Editing a minibinder against a Pseudomonas ArsR/SmtB regulator

Our target was a metalloregulator of the ArsR/SmtB transcription factor family, from Pseudomonas: MHPLFECLALEGRARTLLLIAHEGELCVLELMHAMEMIQPQVSRHLAQMVRCGLLTSKRKATWMHYRLNPDTPAWIQDVIQKTLHANLEWLNPSLSRLADMKNRPPRTSTPS

Our starting design was an 83-residue minibinder: MNSDDEMNREELKVLMALLANFFKRYAAKKSSKKSSKKTKKVKESLKDIADILEKHLKENPGNEEAKELLKVVKEMLKVLDEN

A model of the two together, with the target as the first chain:
């Protein structure tokens, strides 16, 4: 058993969830860039949160895009938002990398 | 007689892990003077989260996962109040 791996997984999952909550929608490529993580690590966090019902996914072109699950009860969504606002300084490095990111894939809600 | 409890269980486990991870980080950095301003903002948000959970528990008093989450939040608030 490796408690360090569980702590790192929880922190990565928390960062992934809060980044998506902040941005509204993110894809794997954007999360890799924002968190400086390789795709298998990011995909594992996303899969866990889709499985538990916190996220939904939607394909657009090459990439899967993830959003907070709108069917999650409103009080859970409120808890997520309050947690996000308490941790914005912790997220700022990731948010800055994301804002500077070149070639971000378009949102699933963007008409063509 | 289930209302929301079955759908909430796994979501609440993930939220508990999230808040426990933040609690461990703040407890480990308790001696940092710079954290007092962050501590105030985190404390305000934790109070808001506690209020949300208390309102939910009034409607769903049998939600054991929400009760456990509320206990974690209140423990965090106690630790932050001592700083």
């Amino acid at each position: 058993m490796h408690p360090l791996f569980e702590c790192l997984a929880l922190e990565g999952r928390a960062r992934t969830l809060l980044l998506i909550a902040h941005e509204g929608e993110l894809c794997v490529l954007e999360l890799m860039h924002a968190m400086e993580m390789i795709q298998p690590q990011v995909s594992r966090h996303l899969a866990q949160m889709v499985r538990c019902g916190l996220l939904t996914s939607k394909r657009k072109a090459t990439w899967m895009h993830y959003r907070l699950n709108p069917d999650t009860p409103a009080w859970i969504q409120d808890v997520i938002q309050k947690t996000l606002h308490a941790n914005l300084e912790w997220l700022n490095p990731s948010l800055s990398r994301l804002a500077d990111m070149k070639n971000r894939p378009p949102r699933t809600s963007t008409p063509s | 007689m289930n209302s929301d409890d079955e759908m909430n269980r796994e979501e609440l486990k993930v939220l508990m892990a999230l808040l426990a991870n933040f609690f461990k980080r703040y407890a480990a950095k308790k001696s940092s003077k710079k954290s007092s301003k962050k501590t105030k903002k985190v404390k305000e948000s934790l109070k808001d989260i506690a209020d949300i959970l208390e309102k939910h528990l009034k409607e769903n008093p049998g939600n054991e996962e929400a009760k456990e989450l509320l206990k974690v939040v209140k423990e965090m608030l106690k630790v932050l109040d001592e700083n």

The site was largely helical. The binder's first helix laid V14, L15 and L18 against a hydrophobic stretch of the target that included A14, L54, I76 and I80, with target C52 near one end and N87 and W90 near the other. Its second helix met target W75, D78, V79 and K82.

All the structures and outcomes here came from computer predictions of the interface, and none was measured in an experiment. Each round edited the best design so far, which I'll call the parent.

Round 1, L15I/I52P, was predicted to be harmful. In the parent, L15 on the first helix had rested on target I76 and I80, and I52 on the second on target W75, D78 and V79. The variant could not be placed reliably on the target. Proline tends to break helices and is the natural suspect, but the two edits were not tested separately.

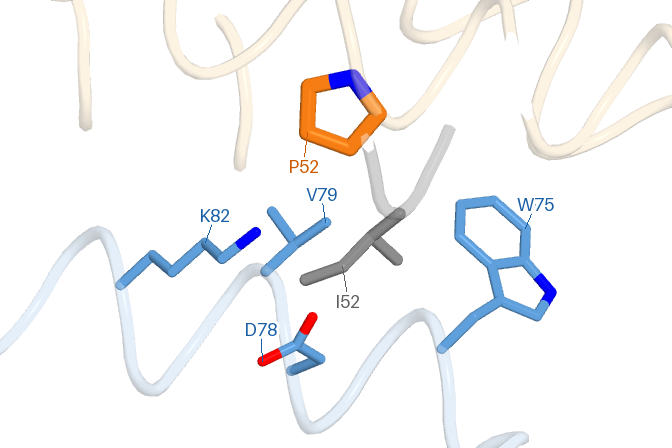
Binder edit I52P is shown beside target W75, D78, V79 and K82, with the old side chain gray, the new one orange and target residues blue. Throughout, dashed lines are the polar contacts of just the one model drawn; the text goes by what most predictions agree on, which may be fewer bonds.

Round 2 tried I52F, which was expected to give a weaker binder. No trustworthy arrangement of the complex emerged. Perhaps the space that isoleucine occupied against target W75, D78 and V79 could not take a rigid aromatic ring.

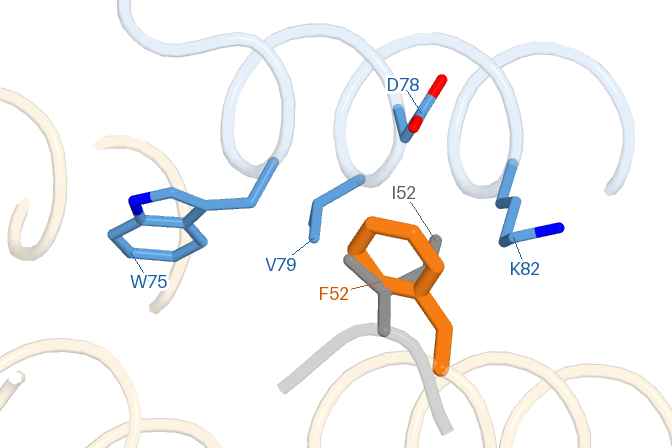
Binder edit I52F appears with target W75, D78, V79 and K82.

In round 3, I52Y was predicted to be very harmful. The binding geometry was again uncertain, so contacts could not tell us why tyrosine fared so poorly. Together, the two aromatic edits suggested that this spot beside target W75 and V79 preferred a compact aliphatic side chain. The starting design remained the parent.

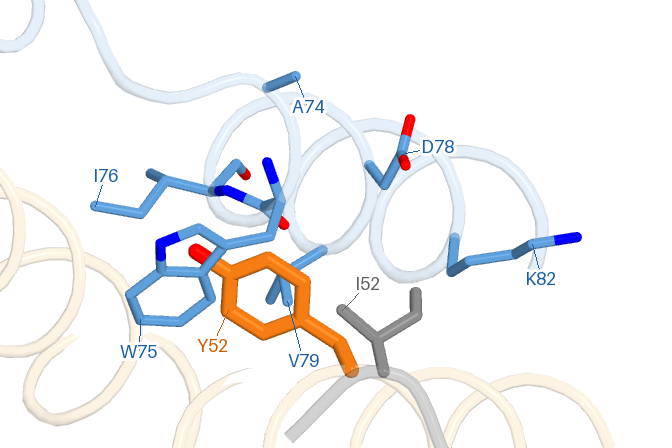
The I52Y variant is laid onto the parent's pose, near target W75, D78, V79 and K82.

Round 4 made E11Q/V14I on the first helix, and the result was expected to be a stronger binder. Binder E11 had lain against target L54 and I76, whereas Q11 touched C52 and L54 and hydrogen-bonded to the C52 backbone. Binder V14 had met target R13 and L54, whereas I14 reached Q48, M49, C52 and L54. Glutamine removes a charge from a greasy neighborhood and can donate a hydrogen bond, while isoleucine adds nonpolar surface. Either or both may have helped, and both were carried forward.

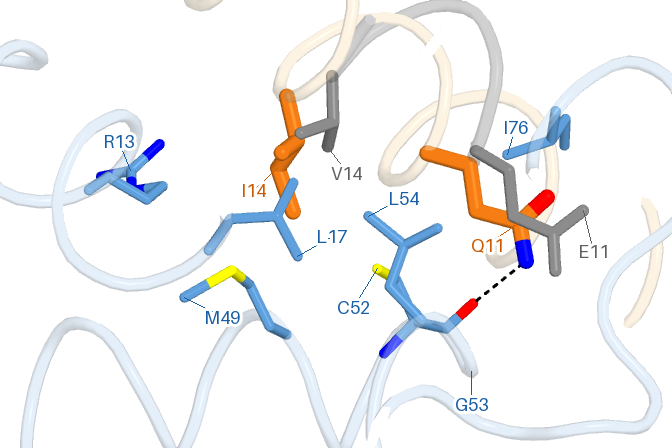
Binder edits E11Q/V14I are drawn among target R13, M49, C52, L54 and I76.

For round 5, the edit was H56F, and the prediction was a much weaker binder. From the second helix, histidine had both leaned on target W75 and hydrogen-bonded to it. Phenylalanine kept the contact but had no polar ring atom for the bond. That loss probably mattered, and new contacts from binder L15 to target I80 and binder K38 to target E89 did not make up for it.

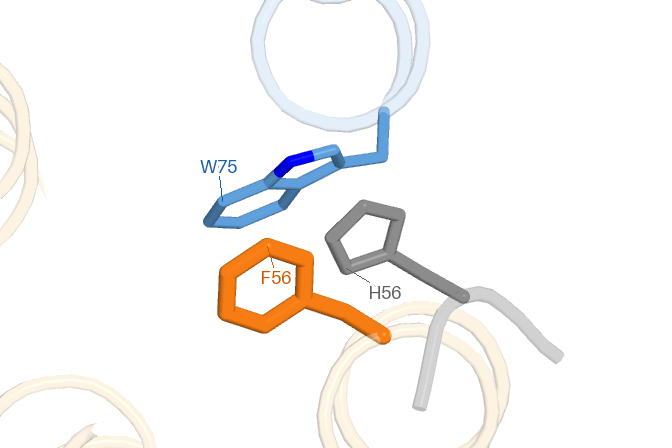
Binder edit H56F is shown next to target W75.

Round 6, E10K/M76Q, was predicted to be harmless but no improvement, so the parent stayed. Binder position 10 on the first helix touched target C52 with either charge, suggesting that the contact relied on the side chain's carbon stem. Position 76 on the third helix had no lasting target contact before or after. Added packing from binder L15 to target I80 and binder I52 to target V79 brought no net gain.

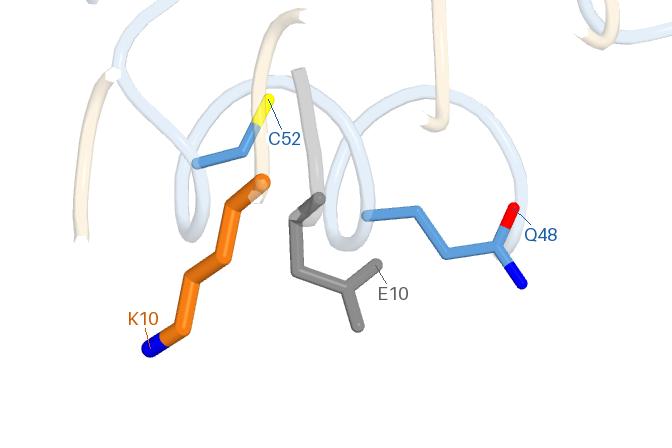
Binder edit E10K appears beside target Q48 and C52.

With Y26R in round 7, we had a design expected to bind more weakly. The tyrosine, on the first helix, had made no consistent contact with the target. Arginine only grazed target N87, while binder K38 gained a contact with target E89. These contacts did not explain the decline.

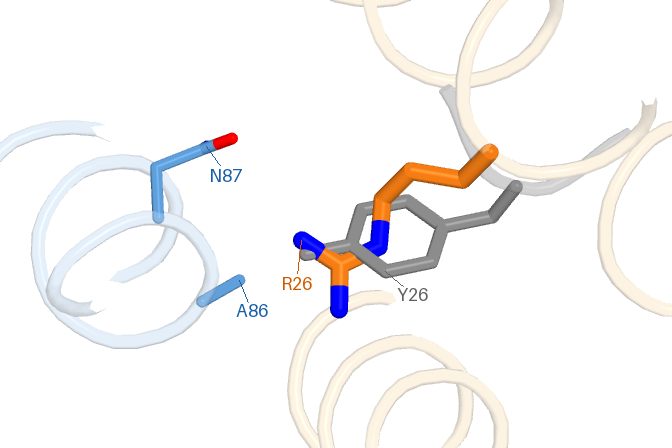
Binder edit Y26R is drawn with target A86 and N87.

Round 8 combined Q11N/N21E and was predicted to do severe harm. In the parent, Q11 had bonded to the backbone of target C52, and N21, farther along the first helix, had brushed target E11, A14 and W90. The variant had no dependable placement. Asparagine may have been too short for the bond, or the new glutamate may have been repelled by target E11, but we could not separate the two.

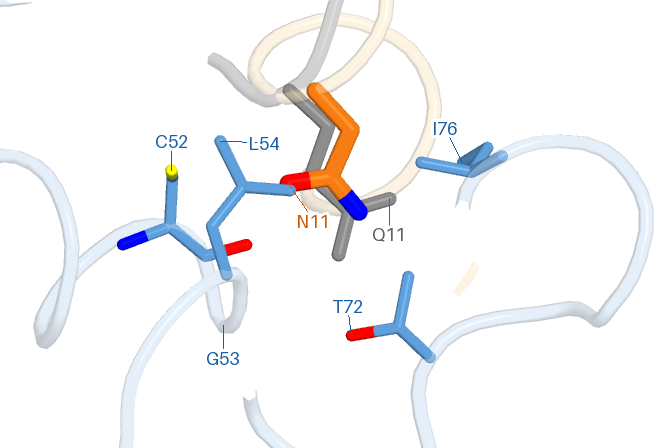
Binder edit Q11N is shown near target C52, G53, L54 and I76.

Round 9 brought I14M/S45D, expected to be a weaker binder. Binder M14 kept isoleucine's partners and added target R13. On the second helix, S45 had only skimmed target K82 and A86, while D45 settled against both and formed a salt bridge with K82. Elsewhere, binder K38 lost its salt bridge to target E89. That loss, methionine's flexibility or aspartate's poor fit to helices might have outweighed the added contacts.

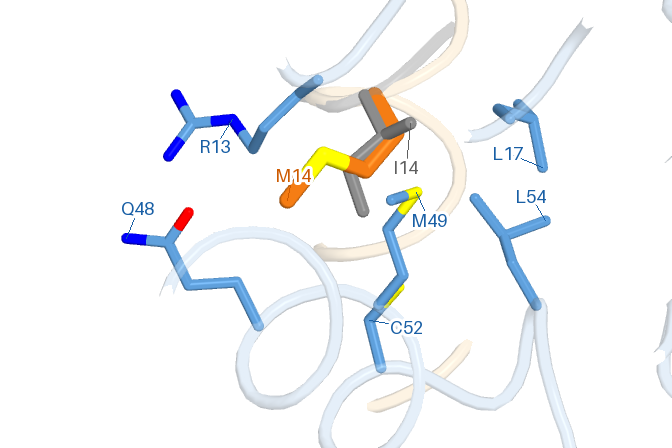
Binder edit I14M appears among target R13, Q48, M49, C52 and L54.

In round 10, L18F was predicted to be harmful. Both side chains reached from the first helix to target A14, L18 and T83, so the partners alone offered no explanation. My inference is that leucine's shape suited this mostly nonpolar patch better than a larger, flat ring.

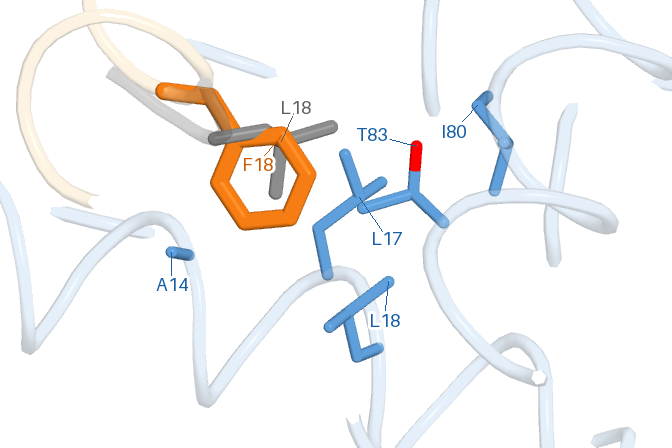
Binder edit L18F is drawn against target A14, L17, L18, I80 and T83.

In round 11, M7A was predicted to be helpful. This residue, early in the first helix, touched target C52 both as methionine and as alanine, and binder E65 gained a contact with target W75. Alanine favors helices and has no flexible chain to immobilize, so it may have made the C52 contact at lower cost. M7A joined E11Q/V14I in the parent.

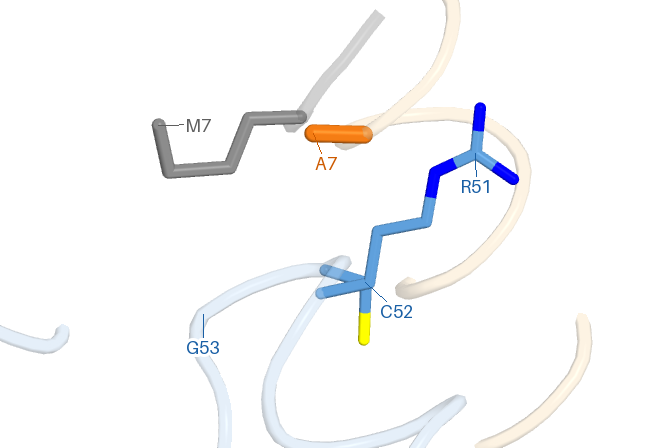
Binder edit M7A is shown beside target R51, C52 and G53.

Round 12 tested K13I, and weaker binding was expected. On the first helix, lysine had made glancing contact with target E6 and L10. Isoleucine sat more firmly on L10, but the contact between binder E65 and target W75 disappeared. That change, or the loss of a positive charge near target E6, may have been responsible.

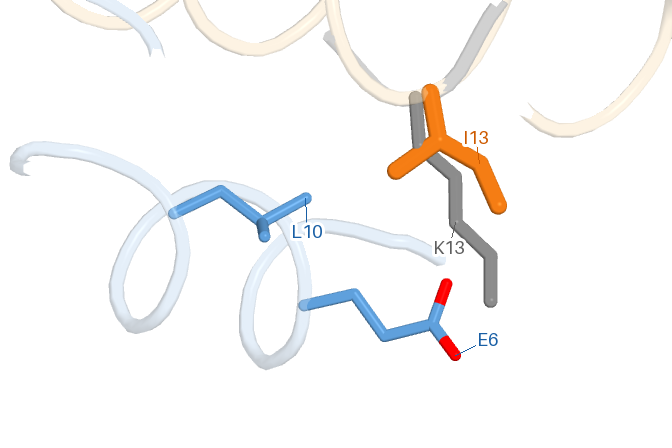
Binder edit K13I appears with target E6 and L10.

The edits in round 13, K24M/S31G, were predicted to be harmless. Binder K24 on the first helix had formed a salt bridge with target E11, and methionine found no regular partner. Position 31, in a loop, had none either way. The bridge therefore seemed dispensable, at least in this pairing, but with nothing gained the parent was kept.

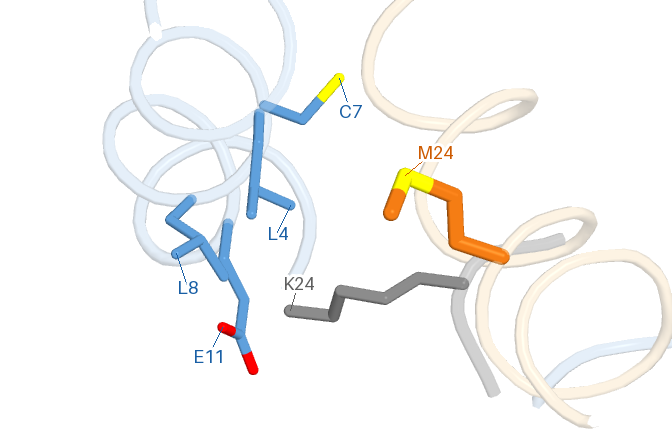
Binder edit K24M is drawn near target L4, C7, L8 and E11.

Round 14 made F22M, which was expected to give a stronger binder. Phenylalanine on the first helix had lain against target A86 and N87. Methionine kept the A86 contact, and a hydrogen bond involving backbone now linked it to N87, although binder I49 lost touch with target V79. A slimmer, flexible side chain may have let this end of the helix seat better. The edit was carried forward.

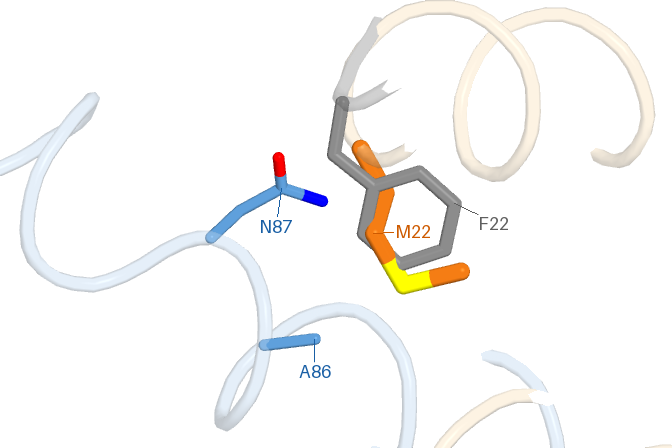
Binder edit F22M is shown against target A86 and N87.

A20M, in round 15, was predicted to be neutral and was not kept. Neither side chain at this first-helix position engaged the target steadily, which probably explained the tolerance. Binder L18 lost its contact with target L17 at no apparent cost.

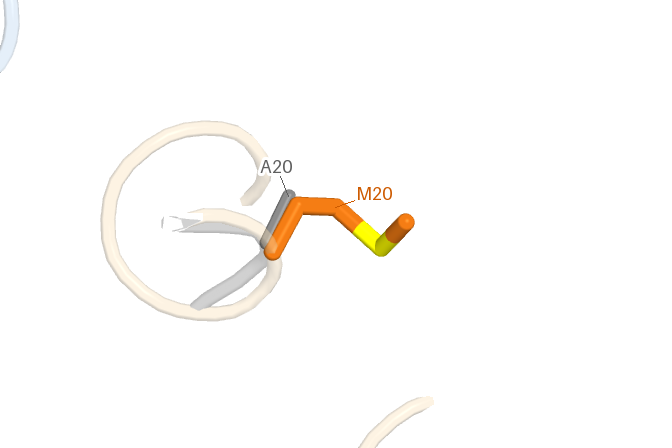
Binder edit A20M appears with no target residue close enough to be drawn.

Round 16 paired Q11T/H56L, and the expectation was a weaker binder. Binder T11 still touched target L54 but gave up both the packing and the hydrogen bond with C52. Binder L56 still rested on target W75, also without a hydrogen bond. Losing these bonds plausibly hurt, in keeping with earlier rounds, though neither edit's share could be isolated.

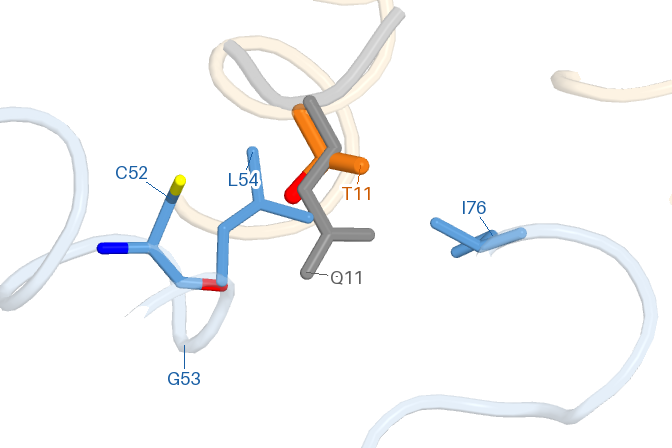
Binder edit Q11T is drawn with target C52, G53, L54 and I76.

The best design overall carried M7A/E11Q/V14I/F22M. Its interface was modelled with confidence, and it was expected to be a much stronger binder than the start. Here is its sequence: MNSDDEANREQLKILMALLANMFKRYAAKKSSKKSSKKTKKVKESLKDIADILEKHLKENPGNEEAKELLKVVKEMLKVLDEN

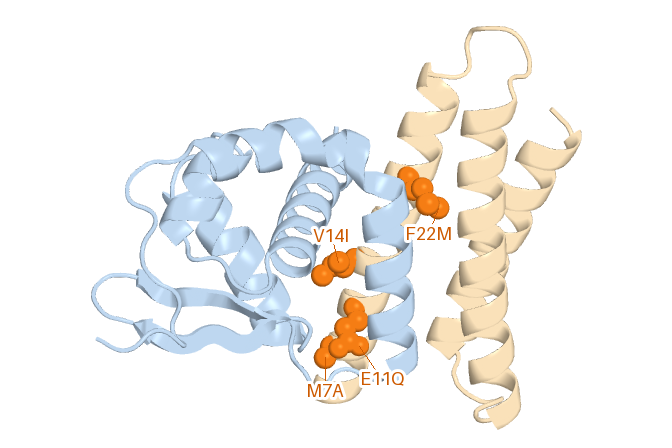
The whole final complex is shown with the target pale blue, the binder pale orange and the side chains that differ from the start as orange spheres.

So what did this target want from a binder? The predictions favored an aliphatic face on the first helix, with I14 against target M49 and L54, L15 against target W75 and I76, and L18 in the patch around target A14, I80 and T83. At one end they favored a small alanine at position 7 and, together with I14, a glutamine at 11 that could bond to the backbone of target C52. At the other they favored a flexible methionine at 22, beside target A86 and N87. On the second helix they preferred a compact isoleucine at 52 and a hydrogen-bonding histidine at 56, both against target W75. Binder D48 also paired with target K82, though that position was never edited.

The predictions argued against aromatic rings at binder positions 18 and 52, against giving up the hydrogen bond at 56, and against K13I and Y26R. Shorter side chains at 11, proline at 52 and I14M/S45D also looked unfavorable, though only as paired edits. On the whole, they seemed to favor well-fitted side chains and well-placed hydrogen bonds over added bulk or extra contacts.